Substitutions in an antibody Fv modelled against a NIPSNAP domain-containing protein

The target was a NIPSNAP domain-containing protein from a Verrucomicrobiota bacterium: MIVATIYYFDAPVEAGFLEFFEKTVNPAAIGSGATVLAYFTTEHSENTFPALPVREGENVFVWFARFNDAAAYERHIAALTQFPRWRDEISKELARCLKRPPEILKLWPTTRSLL

The starting Fv had a heavy chain (HC) and a light chain (LC), each numbered sequentially: VH: DVQLQESGPSLVKPSQTLSLTCSVTGDSVSSGLWSWIRKFPGNRLEYMGYVFYRGSTNYNPSLKSRISITRDTSKNQYYLDLNSVTTEDTATYYCANDDFDYWGQGTLVTVSA VL: DIVLTQSPATLSVTPGNSVSLSCRASQSISNYLHWYQQKSHESPRLLIKAASTRVSGIPSRFSGSGSGTDFTLSINSVETEDFGMYFCQQFNTLPYTFGGGTKLEIK

A model of the two together, with the target as the first chain:
Amino acid sequence: MIVATIYYFDAPVEAGFLEFFEKTVNPAAIGSGATVLAYFTTEHSENTFPALPVREGENVFVWFARFNDAAAYERHIAALTQFPRWRDEISKELARCLKRPPEILKLWPTTRSLL
Amino acid sequence: DVQLQESGPSLVKPSQTLSLTCSVTGDSVSSGLWSWIRKFPGNRLEYMGYVFYRGSTNYNPSLKSRISITRDTSKNQYYLDLNSVTTEDTATYYCANDDFDYWGQGTLVTVSA
Amino acid sequence: DIVLTQSPATLSVTPGNSVSLSCRASQSISNYLHWYQQKSHESPRLLIKAASTRVSGIPSRFSGSGSGTDFTLSINSVETEDFGMYFCQQFNTLPYTFGGGTKLEIK
């Protein structure tokens, strides 16, 4: 199971957030059972296919993690929310960075996926 | 190689404001959380609070509205202001990073008339 | 606030012997406890993270154990550079709190 977590910002993603994610958010996620695959920021070129329902102009940081199944993801969320630094510091400071609550996309790789 | 260094006056009179600076090298205060801790005579340590790189703060309730922690990302520094000090605020003051694996050397501040 | 009680207050040991330092929490803090060493005129040095994880560069003679309310720092074959103060610190609940310390001194 692949989970994409999408963060939205009011301004282009700043270097300070990238460091905060890499030094603090990512280790907490890994320590709580996530296998972090990759993370990305918005590339702001115009969409080449304008009929697509994409959110042009959004400032996004997205990261992808693998879990064995939905139960493993729920255990990860439980462990993360019980971790005091996440509960009391990291999640609160993360929320203050964001334009809105994170969006979560749960995905299953297809049979020919490289994941 | 992260280094933190406290600076400021070593003597402050009662009722005044204690003001300290933490200078950071090898890391940037434009990311992460940055803390102040103090050690009283008799070896009692107290966590005072932190400032987040975006300016938000979290303070020990025991210090209530007396404490202010701020930062200046252009100078790579963050600051402690403690208002209305008494002799009970005499302590060695430390700055530290968010994982507490890097601490400053500490600066002794004495509050006396 | 969570109270951390360290015992003994002072521990005298001959170099080469092993010791255990105790930290007891007033309520369960799971494994969310750090151990620090502080020598005279120095800043605290983080030794053990989250009850049992030794910090990189810390000698293997240091180890931590415990969970819940009872925690132990063990030093096998104490060396002369190990003398000083040892503090525990909980990070389960804000405000973070520290123990009163144990002084490790030469017998």

All structures and binding outcomes described here were predicted, and none was measured.

The first variant, HC Leu33Lys, replaced a CDR-H1 leucine that only grazed target Arg85 and Glu93. It scored below the starting design, which remained the reference. No reliable pose was obtained, but a positive charge may have been unwelcome near target Arg85.

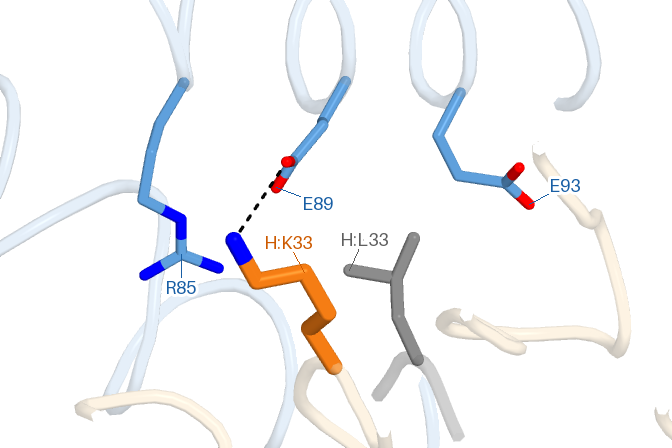
HC Leu33Lys, with the old side chain in gray, the new one in orange, and target Arg85, Glu89 and Glu93 in blue. Here and below, any dashes link polar atoms that lie close in one sampled model; the description keeps to bonds found in a majority of the models.

HC Ser28Ile altered a CDR-H1 serine in marginal contact with target Glu19. This variant came out behind in the prediction. Its placement was uncertain, though a branched hydrocarbon plausibly suited the charged surroundings less well than a small hydroxyl.

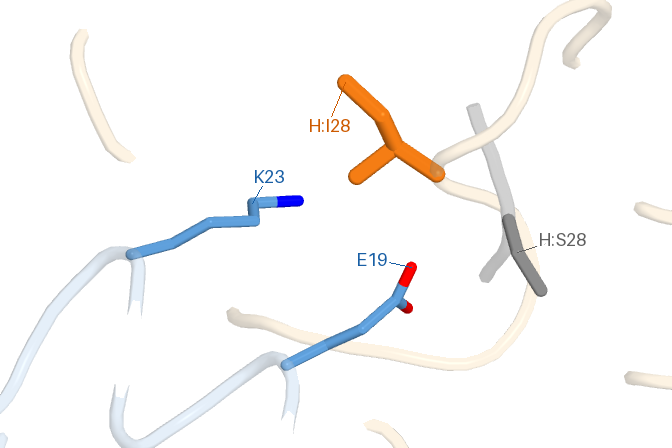
HC Ser28Ile laid onto the reference pose, with target Glu19 and Lys23.

HC Asp27Trp removed a CDR-H1 carboxylate that formed a salt bridge with target Lys23 while lying near the like charge of Glu19. The result was a far poorer predicted binder. It could not be placed with confidence; the missing charge, the added bulk or both may have been responsible.

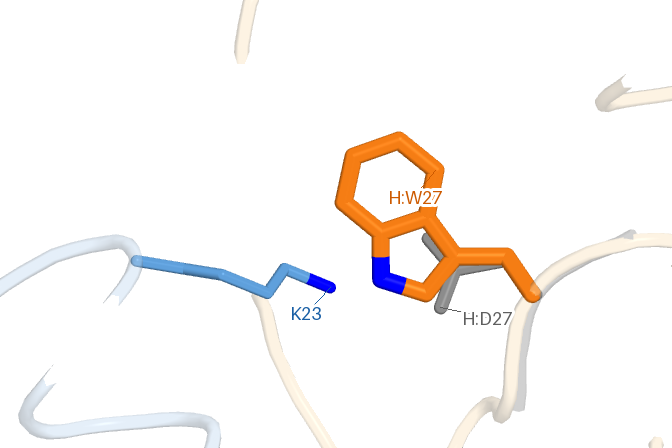
HC Asp27Trp laid onto the reference pose, with target Lys23.

In CDR-H2, HC Tyr53Asp replaced a tyrosine that rested against target Gly16 and Phe20 and hydrogen-bonded to the Phe17 backbone. The variant came out ahead in the prediction and became the reference. The pose shifted, leaving the aspartate against target Phe20 and the similarly charged Glu93. HC Ser28 and Ser30 gained hydrogen bonds to target Glu19, and the HC Ser28 backbone gained one to target Lys23. HC Asp27 moved clear of target Glu19, while HC Ser31 lost target Gly16. The benefit probably arose from this reseating of CDR-H1 more than from the aspartate's own contacts.

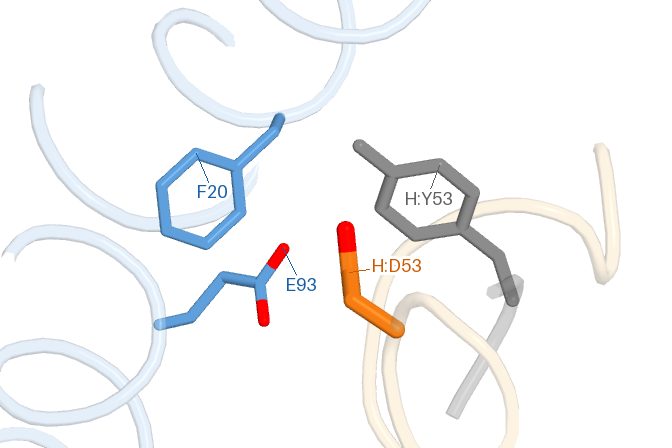
HC Tyr53Asp, with the earlier binder laid onto the new pose beside target Phe20 and Glu93.

LC Thr93Glu changed a CDR-L3 threonine that brushed target Arg87. It was expected to be a weaker binder than the reference. The glutamate made equally little contact and formed no salt bridge, leaving the decline unexplained.

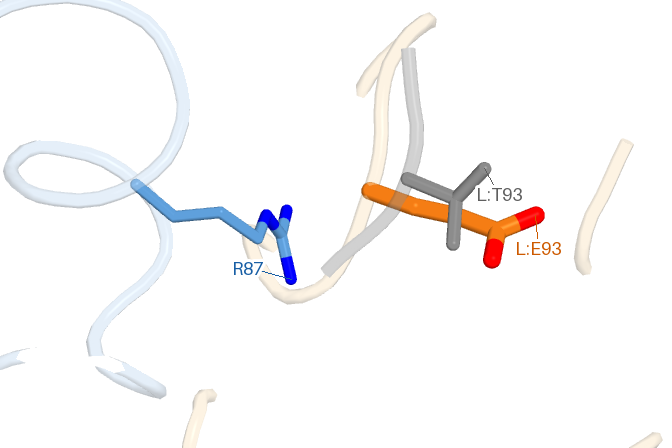
LC Thr93Glu beside target Arg87.

HC Leu33Phe revisited a leucine that, in the shifted pose, had no consistent target contact. This variant scored above the reference and replaced it. The ring packed against target Arg85, Glu89 and Ile90, although HC Asp53 lost contact with target Phe20. A larger, uncharged side chain probably filled space against the isoleucine and the aliphatic stems of the charged residues.

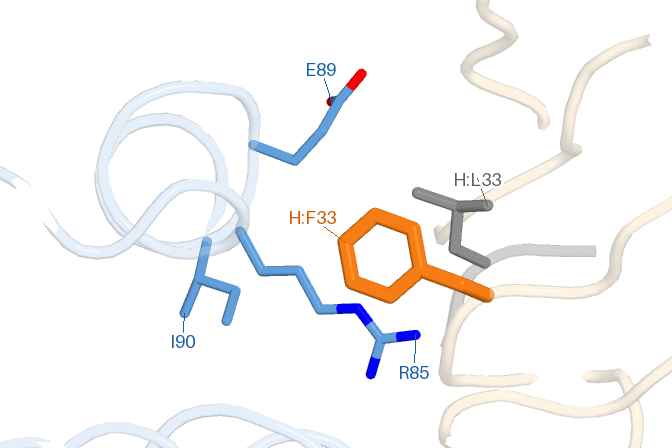
HC Leu33Phe with target Arg85, Glu89 and Ile90.

HC Arg54Ala truncated a CDR-H2 arginine that lay against target Glu93 and Arg96, forming a salt bridge with the former. The prediction was essentially unchanged, and the arginine was kept. Alanine scarcely reached either residue, suggesting that attraction to target Glu93 had been offset by repulsion from Arg96.

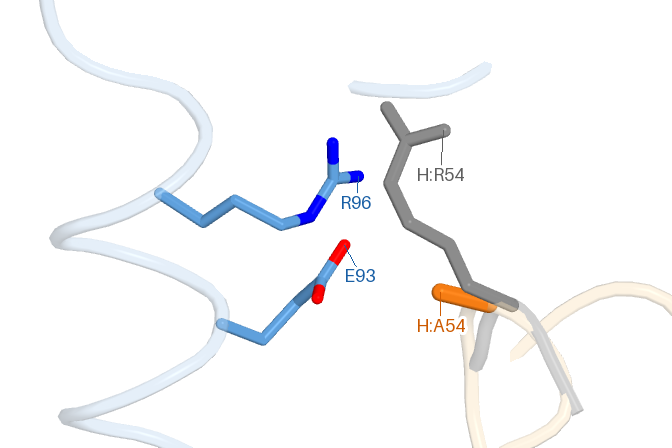
HC Arg54Ala with target Glu93 and Arg96.

In CDR-L1, LC Tyr32Glu replaced a ring packed against target Phe83 and Pro84. The variant fell far behind in the prediction. No dependable pose emerged, but a carboxylate was presumably a poor partner for these nonpolar residues.

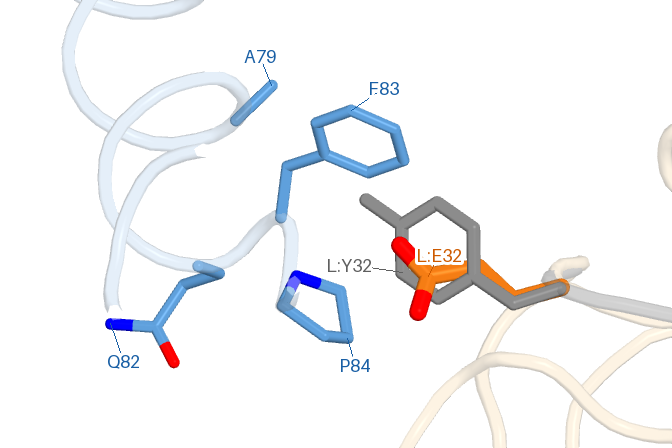
LC Tyr32Glu with target Ala79, Gln82, Phe83 and Pro84.

HC Gly32Trp added a side chain where CDR-H1 lightly touched target Lys23 and Thr24. It scored far below the reference. The indole contacted both residues and target Arg85, but the salt bridge from HC Asp99 to that arginine disappeared. Crowding around it may have outweighed the extra packing.

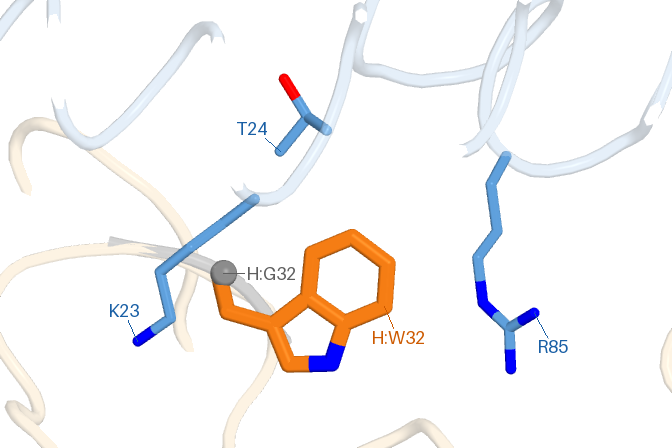
HC Gly32Trp with target Lys23, Thr24 and Arg85.

HC Phe52Tyr added a hydroxyl to a CDR-H2 ring seated among target Thr24, Glu89, Ile90 and Glu93. A much weaker binder was predicted. The tyrosine kept only the two glutamates, HC Arg54 stopped packing against target Arg96, and HC Asp53 drew away from target Glu93. The site apparently could not accommodate the hydroxyl without displacing the ring.

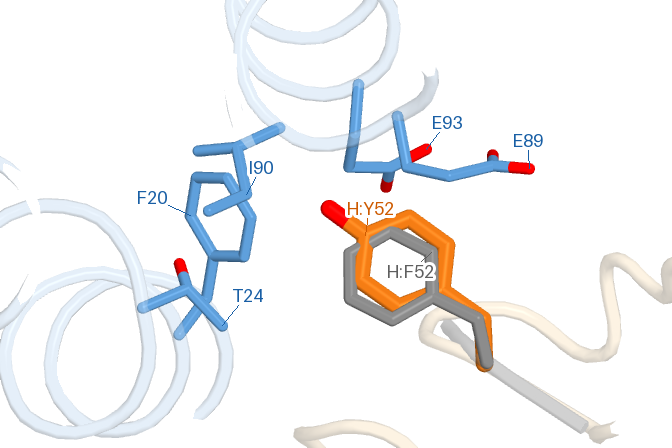
HC Phe52Tyr with target Phe20, Thr24, Glu89, Ile90 and Glu93.

LC Tyr32Val again changed the tyrosine covering target Phe83 and Pro84. This was a poorer predicted binder than the reference. Valine reached only the proline. Its nonpolar character may explain why it cost less than glutamate, but it seemed too short to span the patch.

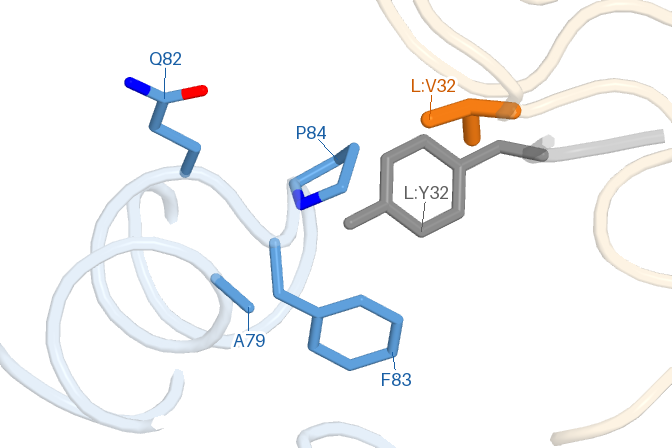
LC Tyr32Val with target Ala79, Gln82, Phe83 and Pro84.

HC Ser31Pro replaced a CDR-H1 serine that contacted target Glu19 and hydrogen-bonded through its backbone to target Lys23. The variant scored far below the reference. Its pose was unresolved, though proline's restricted backbone may have distorted the loop.

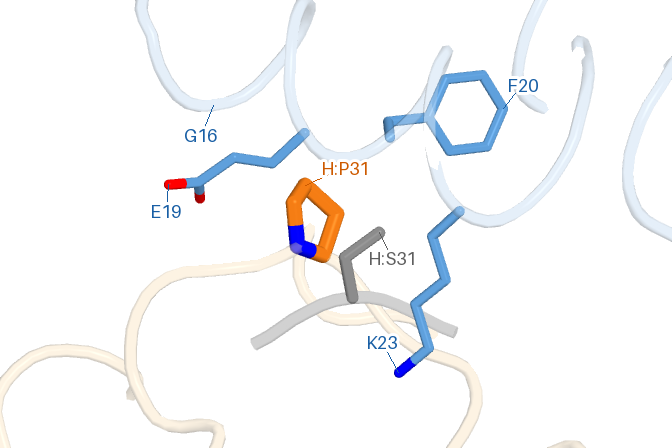
HC Ser31Pro with target Gly16, Glu19, Phe20 and Lys23.

HC Ser31Lys altered the same serine beside target Glu19 and Lys23. It came out about level in the prediction and was not carried forward. Lysine preserved both interactions and also lay against target Gly16 and Phe20. Backbone geometry therefore seemed to matter more here than side-chain size.

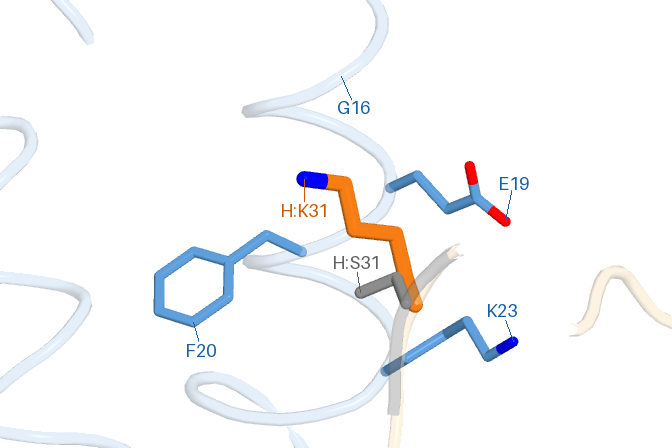
HC Ser31Lys with target Gly16, Glu19, Phe20 and Lys23.

In CDR-H3, HC Asp99Asn neutralized an aspartate that formed a salt bridge with target Arg85. Predicted binding was much the same, and the reference stood. Asparagine only skimmed the arginine, so the bridge appeared dispensable, and its loss alone was unlikely to explain the HC Gly32Trp result.

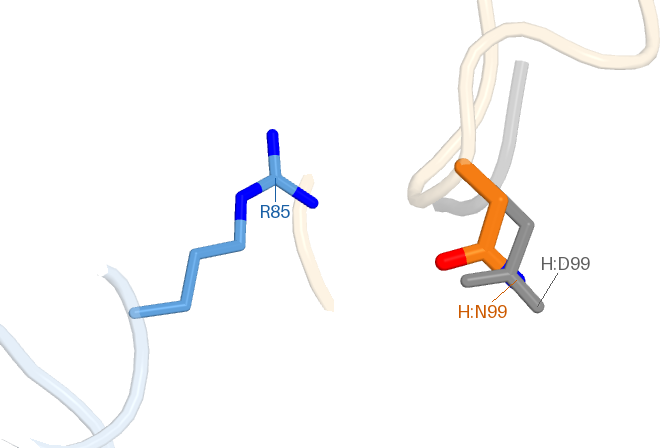
HC Asp99Asn beside target Arg85.

HC Phe100Gln replaced a CDR-H3 ring in slight contact with target Arg85. The variant was a better predicted binder and became the reference. Glutamine itself made no persistent target contact. However, LC Tyr32 gained a hydrogen bond to the target Gln82 backbone, LC Phe91 met target Pro84, and LC Tyr96 hydrogen-bonded to target Arg85, which lost its bond to the HC Asp98 backbone. The effect was probably indirect, with the light chain settling differently against the target.

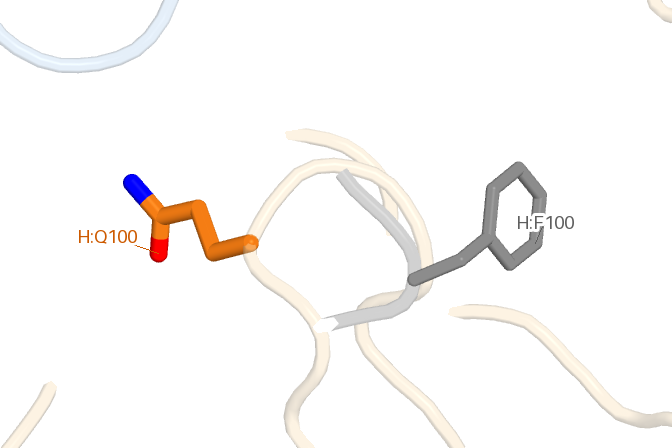
HC Phe100Gln, with the earlier binder laid onto the new pose and no target residue near enough to draw.

The best design overall, HC Leu33Phe/Tyr53Asp/Phe100Gln, had a confidently modelled interface and was expected to be a far stronger binder than the starting Fv: VH: DVQLQESGPSLVKPSQTLSLTCSVTGDSVSSGFWSWIRKFPGNRLEYMGYVFDRGSTNYNPSLKSRISITRDTSKNQYYLDLNSVTTEDTATYYCANDDQDYWGQGTLVTVSA VL: DIVLTQSPATLSVTPGNSVSLSCRASQSISNYLHWYQQKSHESPRLLIKAASTRVSGIPSRFSGSGSGTDFTLSINSVETEDFGMYFCQQFNTLPYTFGGGTKLEIK

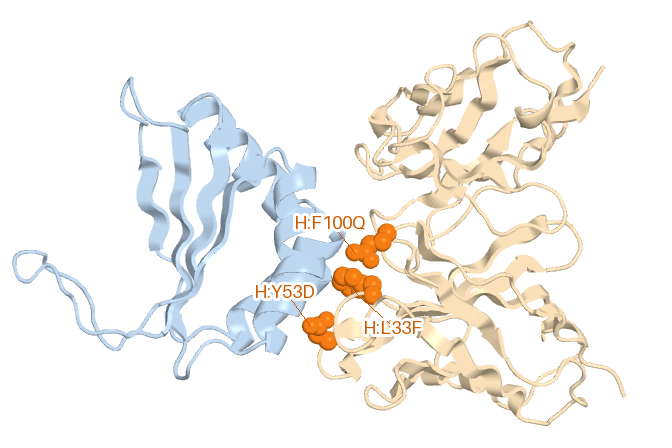
The final complex, with the target in pale blue, the binder in pale orange and the HC Leu33Phe/Tyr53Asp/Phe100Gln side chains as orange spheres.

Taken together, the predictions favored aromatic packing at three positions: phenylalanine at HC 33 and HC 52, around target Glu89 and Ile90, and tyrosine at LC 32, across target Phe83 and Pro84. Facing target Glu19 and Lys23, they favored small polar residues, notably HC Asp27 and Ser28. Aspartate at HC 53 and glutamine at HC 100 were preferred to the original rings, apparently through contacts gained elsewhere, whereas the salt bridges of HC Arg54 and Asp99 were expendable. The predictions argued against proline at HC 31, great bulk at HC 27 or HC 32, a ring hydroxyl at HC 52, lysine at HC 33, glutamate at LC 93, and a short or acidic side chain at LC 32.